How can a binder grip a surface where greasy side chains lie among carboxylates? Covering the former releases water, but burying the latter without a polar partner is costly. This mostly helical site on acyl carrier protein poses that problem to a nanobody.

Target: MSDTADRVKKIVVEHLGVEADKVTEEASFIDDLGADSLDIVELVMAFEEEFGVEIPDDAAEKISTVSDAIKYIDENKG

Starting nanobody: QVQLVESGGGLVQAGGSLRLSCAASGSDSSWRIVGWYRQAPGKQRELVAAINAGGRTWYADSVKGRFTLSRDNAKNTVYLQMNSLKPEDTAVYYCNVRADGPYWGQGTQVTVSS

A model of the two together, with the target as the first chain:
């Protein structure tokens, strides 16, 4: 289990106001966590700020689940 | 309480340009993000562009390179510059402001004729 996963889940809980136990790695932001499109864009921007990574718009469109976000961040930090 | 005034829509020929405005009155000190959505007849509403308080922008693939979003903090106004317009851009465009809750404008019609 990575530090990235813990930090991503915390941000998701804070921004979406969902219960932490619902934020599984397989969870879809829209289908499982109730996010709309603007919520996802806001989350992605928060991830950029937290991890110091750049998430280009086309990469952001591919981030649909919690695991998508974790994978991208791990692949692009540092 | 936040009130939104959308403007700039209209009829334009394909290849033309329009500039939409979303001006907020009241307070914008708690603005987190502003998005522009559009809804074409018979289609679901889709987010096309967004800008956060720090000026970071996002664009949908369908409009990237043609639409530019900017913010004038002194006027509490967000602008959507739409260039190289296509008939498929025809829709009602809605400004959505996220502050202490979501605020929606009434929508402005953009019609792009061939």
């Amino acid at each position: 289990m990575s530090d990235t996963a813990d930090r991503v889940k915390k941000i998701v809980v804070e921004h979406l106001g969902v219960e932490a136990d619902k934020v599984t790695e397989e969870a879809s932001f829209i289908d499982d966590l109730g996010a709309d499109s603007l919520d996802i864009v806001e989350l992605v921007m928060a991830f950029e700020e937290e991890f110091g990574v750049e998430i280009p718009d086309d990469a952001a469109e591919k981030i649909s689940t919690v695991s998508d976000a974790i994978k991208y961040i791990d692949e692009n930090k540092g | 309480q936040v009130q939104l005034v959308e403007s700039g829509g209209g009829l334009v020929q394909a290849g033309g340009s329009l500039r939409l405005s979303c001006a907020a009155s009241g307070s914008d000190s708690s603005w987190r993000i502003v998005g522009w959505y559009r809804q074409a007849p018979g289609k679901q509403r889709e987010l096309v562009a967004a800008i956060n308080a720090g000026g970071r922008t996002w664009y949908a693939d369908s409009v990237k390179g043609r639409f530019t979003l900017s913010r004038d903090n002194a006027k509490n106004t967000v602008y959507l510059q739409m260039n190289s317009l296509k008939p498929e851009d025809t829709a009602v465009y809605y400004c959505n402001v996220r502050a202490d809750g979501p605020y929606w404008g009434q929508g402005t019609q953009v019609t792009v004729s061939s």

Residues are numbered sequentially along each chain, not by an antibody scheme. All structures and binding outcomes here are computer predictions, not measurements. Each round mutates the working design, the best so far.

## Round 1

Does R56->E in the binder's CDR2 give stronger predicted binding than the starting design?

Result: No, it weakens greatly. R56 rests on target M45, forms salt bridges with E48 and D57, and hydrogen-bonds to the I55 backbone. Glutamate keeps no steady contact and the pose changes, probably because these acids repel it. R56 stays.

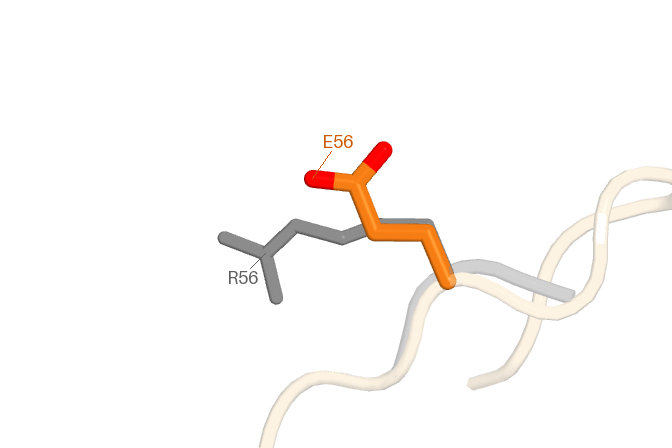
R56->E, with the old binder laid onto the new pose and no target residue near enough to draw (in close-ups, old side chains are gray, new ones orange and target residues blue). The close-ups each come from a single predicted structure, whose polar contacts are dashed; some don't hold up in repeat predictions, and the text doesn't count them.

## Round 2

How is predicted binding affected by V34->A in CDR1 together with R98->K in CDR3?

Result: Positively. V34 has no steady contact, while alanine grazes target L38. Lysine, like arginine, pairs with target D36 and D39 and lies against L38, which binder N96 now also meets. The fit around L38 may improve, but neither mutation can be credited alone. Both carry forward.

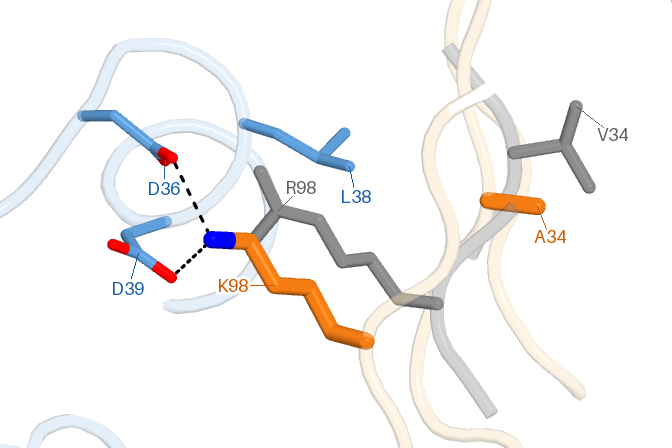
V34->A and R98->K with target D36, L38 and D39.

## Round 3

What is the predicted effect of N96->S in CDR3?

Result: Positive. Asparagine presses on target L38, whereas serine only brushes it. Less contact does better, perhaps because a polar amide fits poorly against leucine. S96 joins the working design.

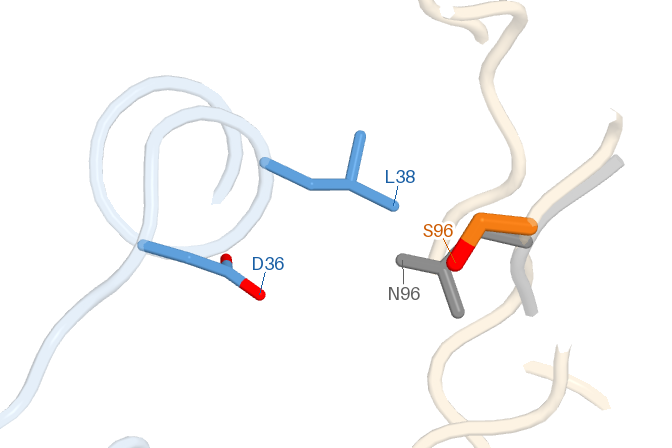
N96->S beside target D36 and L38.

## Round 4

What do R32->I in CDR1 and W58->Q in CDR2 do to modelled binding?

Result: They impair it severely. Isoleucine still touches target E42 but loses arginine's salt bridge. Glutamine keeps tryptophan's contact with target V41 and trades packing on D57 for a hydrogen bond. Binder R56 and Y59 lose their bonds to D57, and R56 its bond to I55. Either mutation could be responsible, and neither is kept.

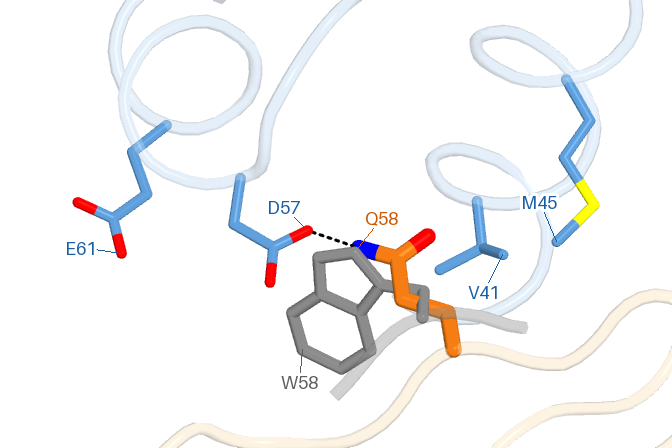
W58->Q with target V41, M45, D57 and E61.

## Round 5

Is any binding benefit expected from I33->R in CDR1 plus R56->D?

Result: None; the pair is a major liability, and no reliable pose emerges. I33 sits against target L38, V41 and E42, a partly greasy spot that may suit arginine poorly. Aspartate at 56 would face the target's acids, as glutamate did. Their shares cannot be separated, and both are dropped.

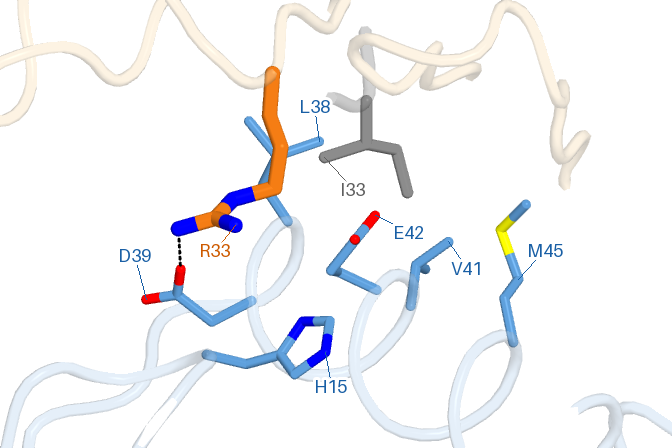
I33->R with target residues including L38, V41 and E42.

## Round 6

Does A99->S in CDR3 bring stronger predicted binding?

Result: No, it roughly matches the working design. Neither side chain touches the target steadily, so the added hydroxyl seems to have nothing to engage. A99 stays.

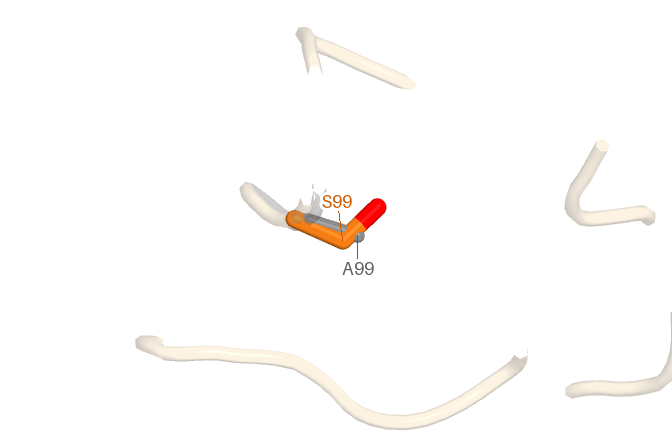
A99->S, with no target residue close enough to show.

## Round 7

How does R56->K affect computed binding?

Result: Hardly at all. Lysine keeps the packing on target M45 and the salt bridge to E48, but not the bonds to D57 and I55. Binder Y59 releases target D57, and binder D61 comes close to that like charge. New hydrogen bonds, from binder W58 to D57 and binder R32 to the target H15 backbone, may compensate. R56 remains.

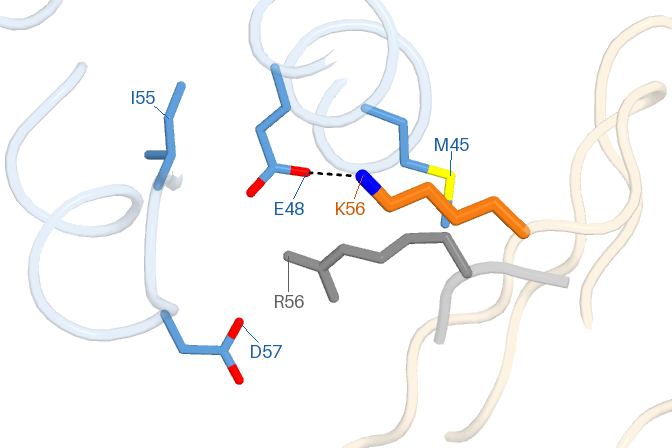
R56->K with target M45, E48, I55 and D57.

## Round 8

What is the predicted effect of S96->N with K98->R?

Result: Negative. Asparagine again presses on target L38, arginine makes the same contacts as lysine, and binder K64 gains contact with target D57. The loss agrees with round 3's preference for serine, leaving the merits of lysine over arginine unsettled. Neither reversal is kept.

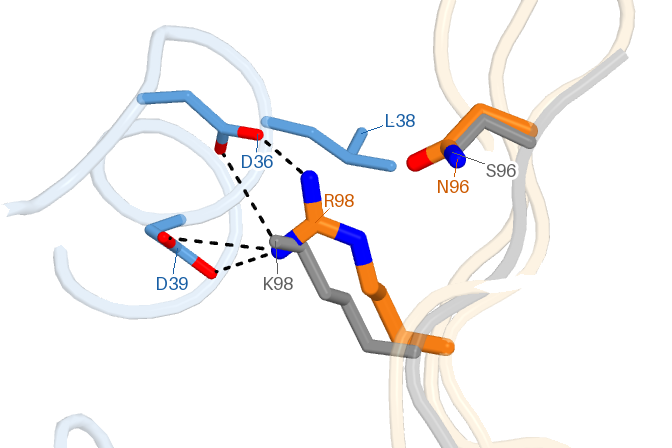
S96->N and K98->R near target D36, L38 and D39.

## Round 9

What does R56->W do to predicted binding?

Result: It impairs it. Tryptophan covers target M45 but gives up the salt bridges and the I55 hydrogen bond. The surroundings shift much as with lysine, and binder Y37 also stops packing on target L38. Since lysine is tolerated, the missing positive charge is a likely cause. R56 stays.

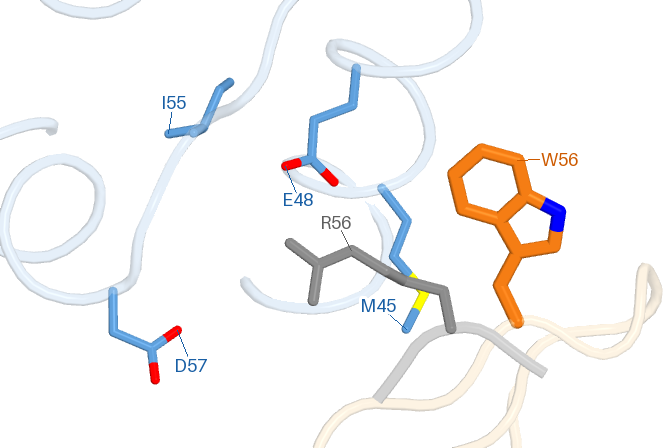
R56->W with target M45, E48, I55 and D57.

## Round 10

Is there any predicted benefit from W58->F?

Result: Yes, there is. Phenylalanine preserves the packing on target V41 and D57 and adds E61. The smaller ring may settle more snugly while still covering the valine. F58 carries forward.

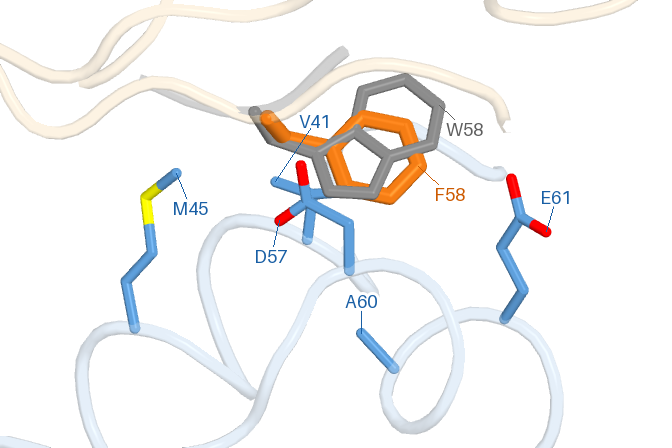
W58->F with target V41, M45, D57, A60 and E61.

## Round 11

Does K98->Y strengthen modelled binding?

Result: No, it weakens sharply, with no dependable pose. Lysine bridges target D36 and D39 while its carbon chain lies on L38. A bulky, neutral tyrosine cannot balance those charges, which probably explains the loss. K98 stays.

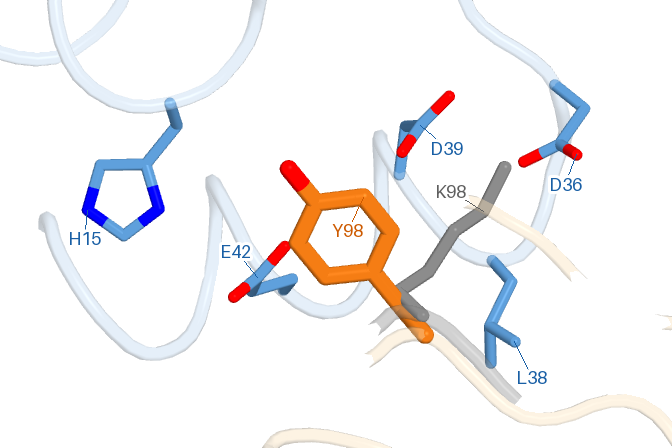
K98->Y laid onto the earlier pose, with target residues including D36, L38 and D39.

## Round 12

How is predicted binding affected by S96->D?

Result: Very negatively. Aspartate makes fuller contact with target L38 than serine does, but places a negative charge near target D36. Repulsion likely outweighs any packing gained. S96 stays.

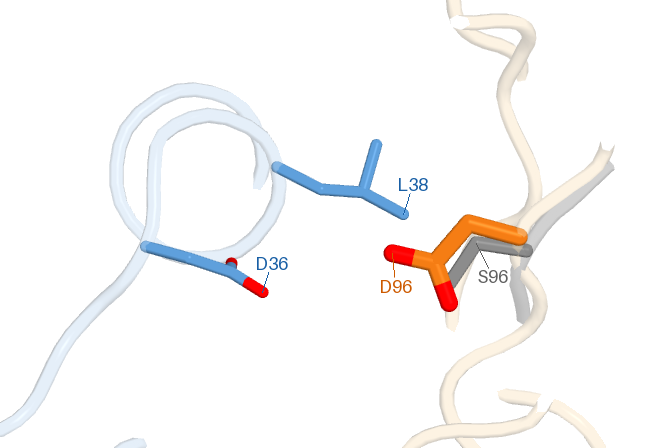
S96->D beside target D36 and L38.

## Round 13

What is the expected effect of I33->L and G35->L, both in CDR1?

Result: Negative, and strongly so. The model finds no trustworthy pose. Leucine at 33 reshapes the side chain that meets target L38, V41 and E42, while leucine at 35 adds bulk where glycine already skims L38. Crowding is plausible, though neither mutation is tested alone. Both are discarded.

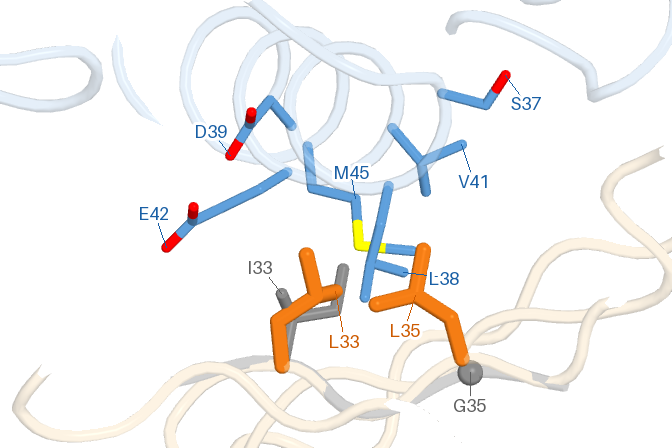
I33->L and G35->L laid onto the earlier pose, with target residues including L38, V41 and E42.

## Round 14

What do N52->T in CDR2 and S96->V do to computed binding?

Result: They impair it greatly. Threonine largely loses asparagine's contact with target M45, while valine leans on L38 more than serine does. Binder R56 loses its bonds to target I55 and D57, and F58 leaves target E61. A displaced CDR2 may be the cause, but either mutation could drive it. Neither is kept.

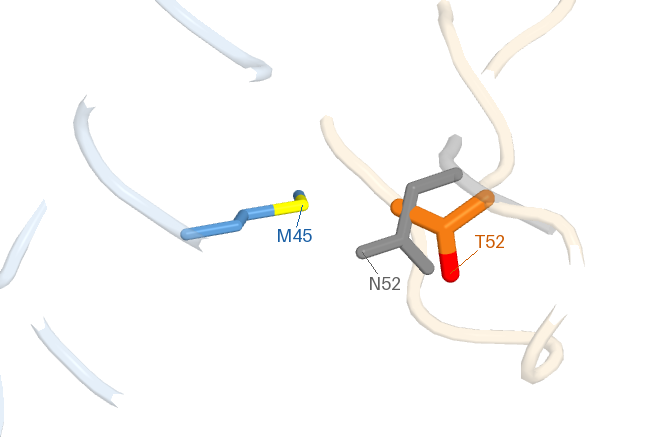
N52->T next to target M45.

## Round 15

Is any binding benefit predicted for F58->K?

Result: None; it is a serious liability. Lysine keeps target V41 but exchanges D57 and E61 for M45 and a salt bridge with E48. Binder R56 loses its bonds to target I55 and D57, and binder Y37 its packing on L38. The new ion pair apparently cannot repay the lost ring and disturbed neighbors. F58 stays.

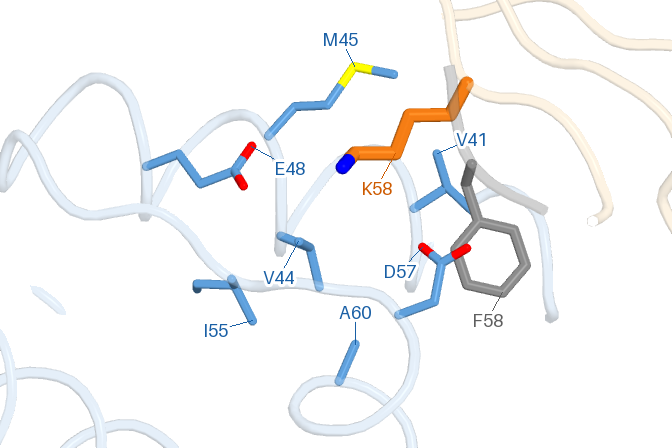
F58->K with target residues including V41, M45, E48 and D57.

## Round 16

Does F58->R give stronger predicted binding than the working design?

Result: No, it is far weaker. Arginine lies on target V41 and M45, pairs with E48 and D57, and bonds to the I55 backbone. Meanwhile binder R56 loses I55 and D57, and Y59 loses D57. The new arginine seems to compete for partners already served, at the cost of the ring. F58 stays.

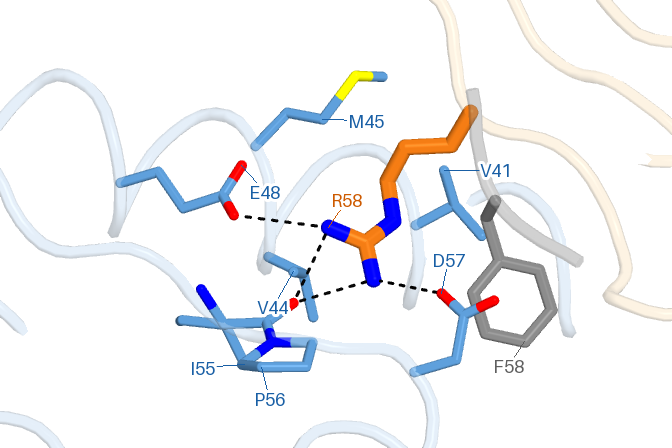
F58->R with target residues including V41, E48, I55 and D57.

## Round 17

How does Y59->G in CDR2 affect modelled binding?

Result: Negatively. The hydrogen bond to target D57 comes from the binder's backbone and survives, so contacts do not explain the loss. Glycine may make this stretch too flexible. Y59 stays.

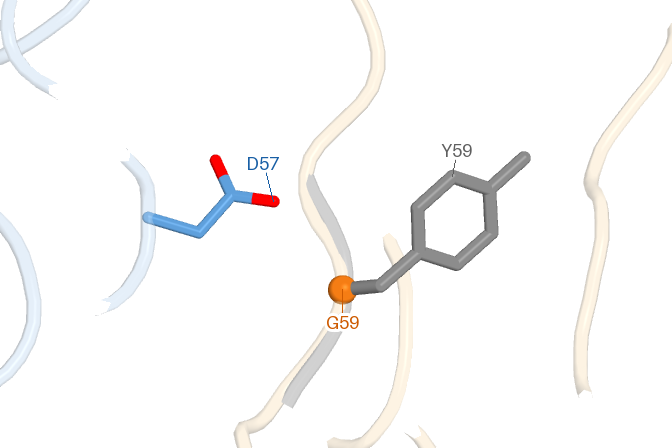
Y59->G near target D57.

## What the target wants

The best design carries V34->A, W58->F, N96->S and R98->K. It has a confidently modelled interface and is predicted to bind far better than the start.

Final nanobody: QVQLVESGGGLVQAGGSLRLSCAASGSDSSWRIAGWYRQAPGKQRELVAAINAGGRTFYADSVKGRFTLSRDNAKNTVYLQMNSLKPEDTAVYYCSVKADGPYWGQGTQVTVSS

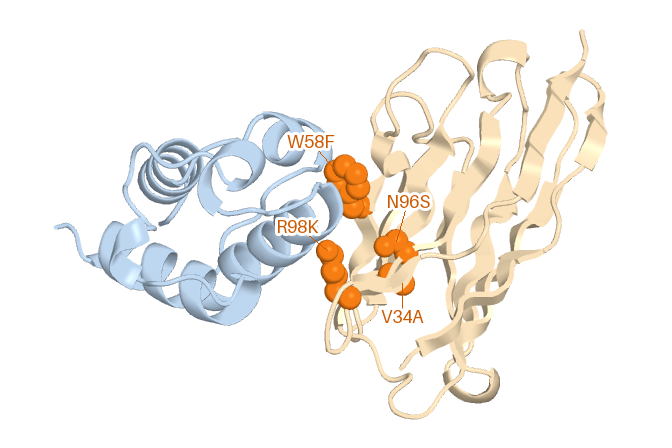
The final complex, with the target pale blue, the binder pale orange and side chains that differ from the start as orange spheres.

The predictions favor nonpolar cover for target L38 and V41, supplied by binder I33, Y37, L47 and F58. At 58, phenylalanine beats tryptophan, and both positive side chains tried do much worse. Near target L38, they prefer a small serine at binder 96.

Around this patch, they favor long, positive side chains on the binder: lysine or arginine at 98 for target D36 and D39, and arginine or lysine at 56 for target M45 and E48. Binder R32 pairs with target E42 and binder N52 meets target M45, though neither is tested alone.

The predictions argue against acids at binder 56 or 96, aromatics replacing the charges at 56 or 98, and glycine at 59. Replacing I33 or enlarging G35 also looks risky, on the evidence of paired mutations only. Positive charge appears useful where it meets an acid without displacing existing packing or partners.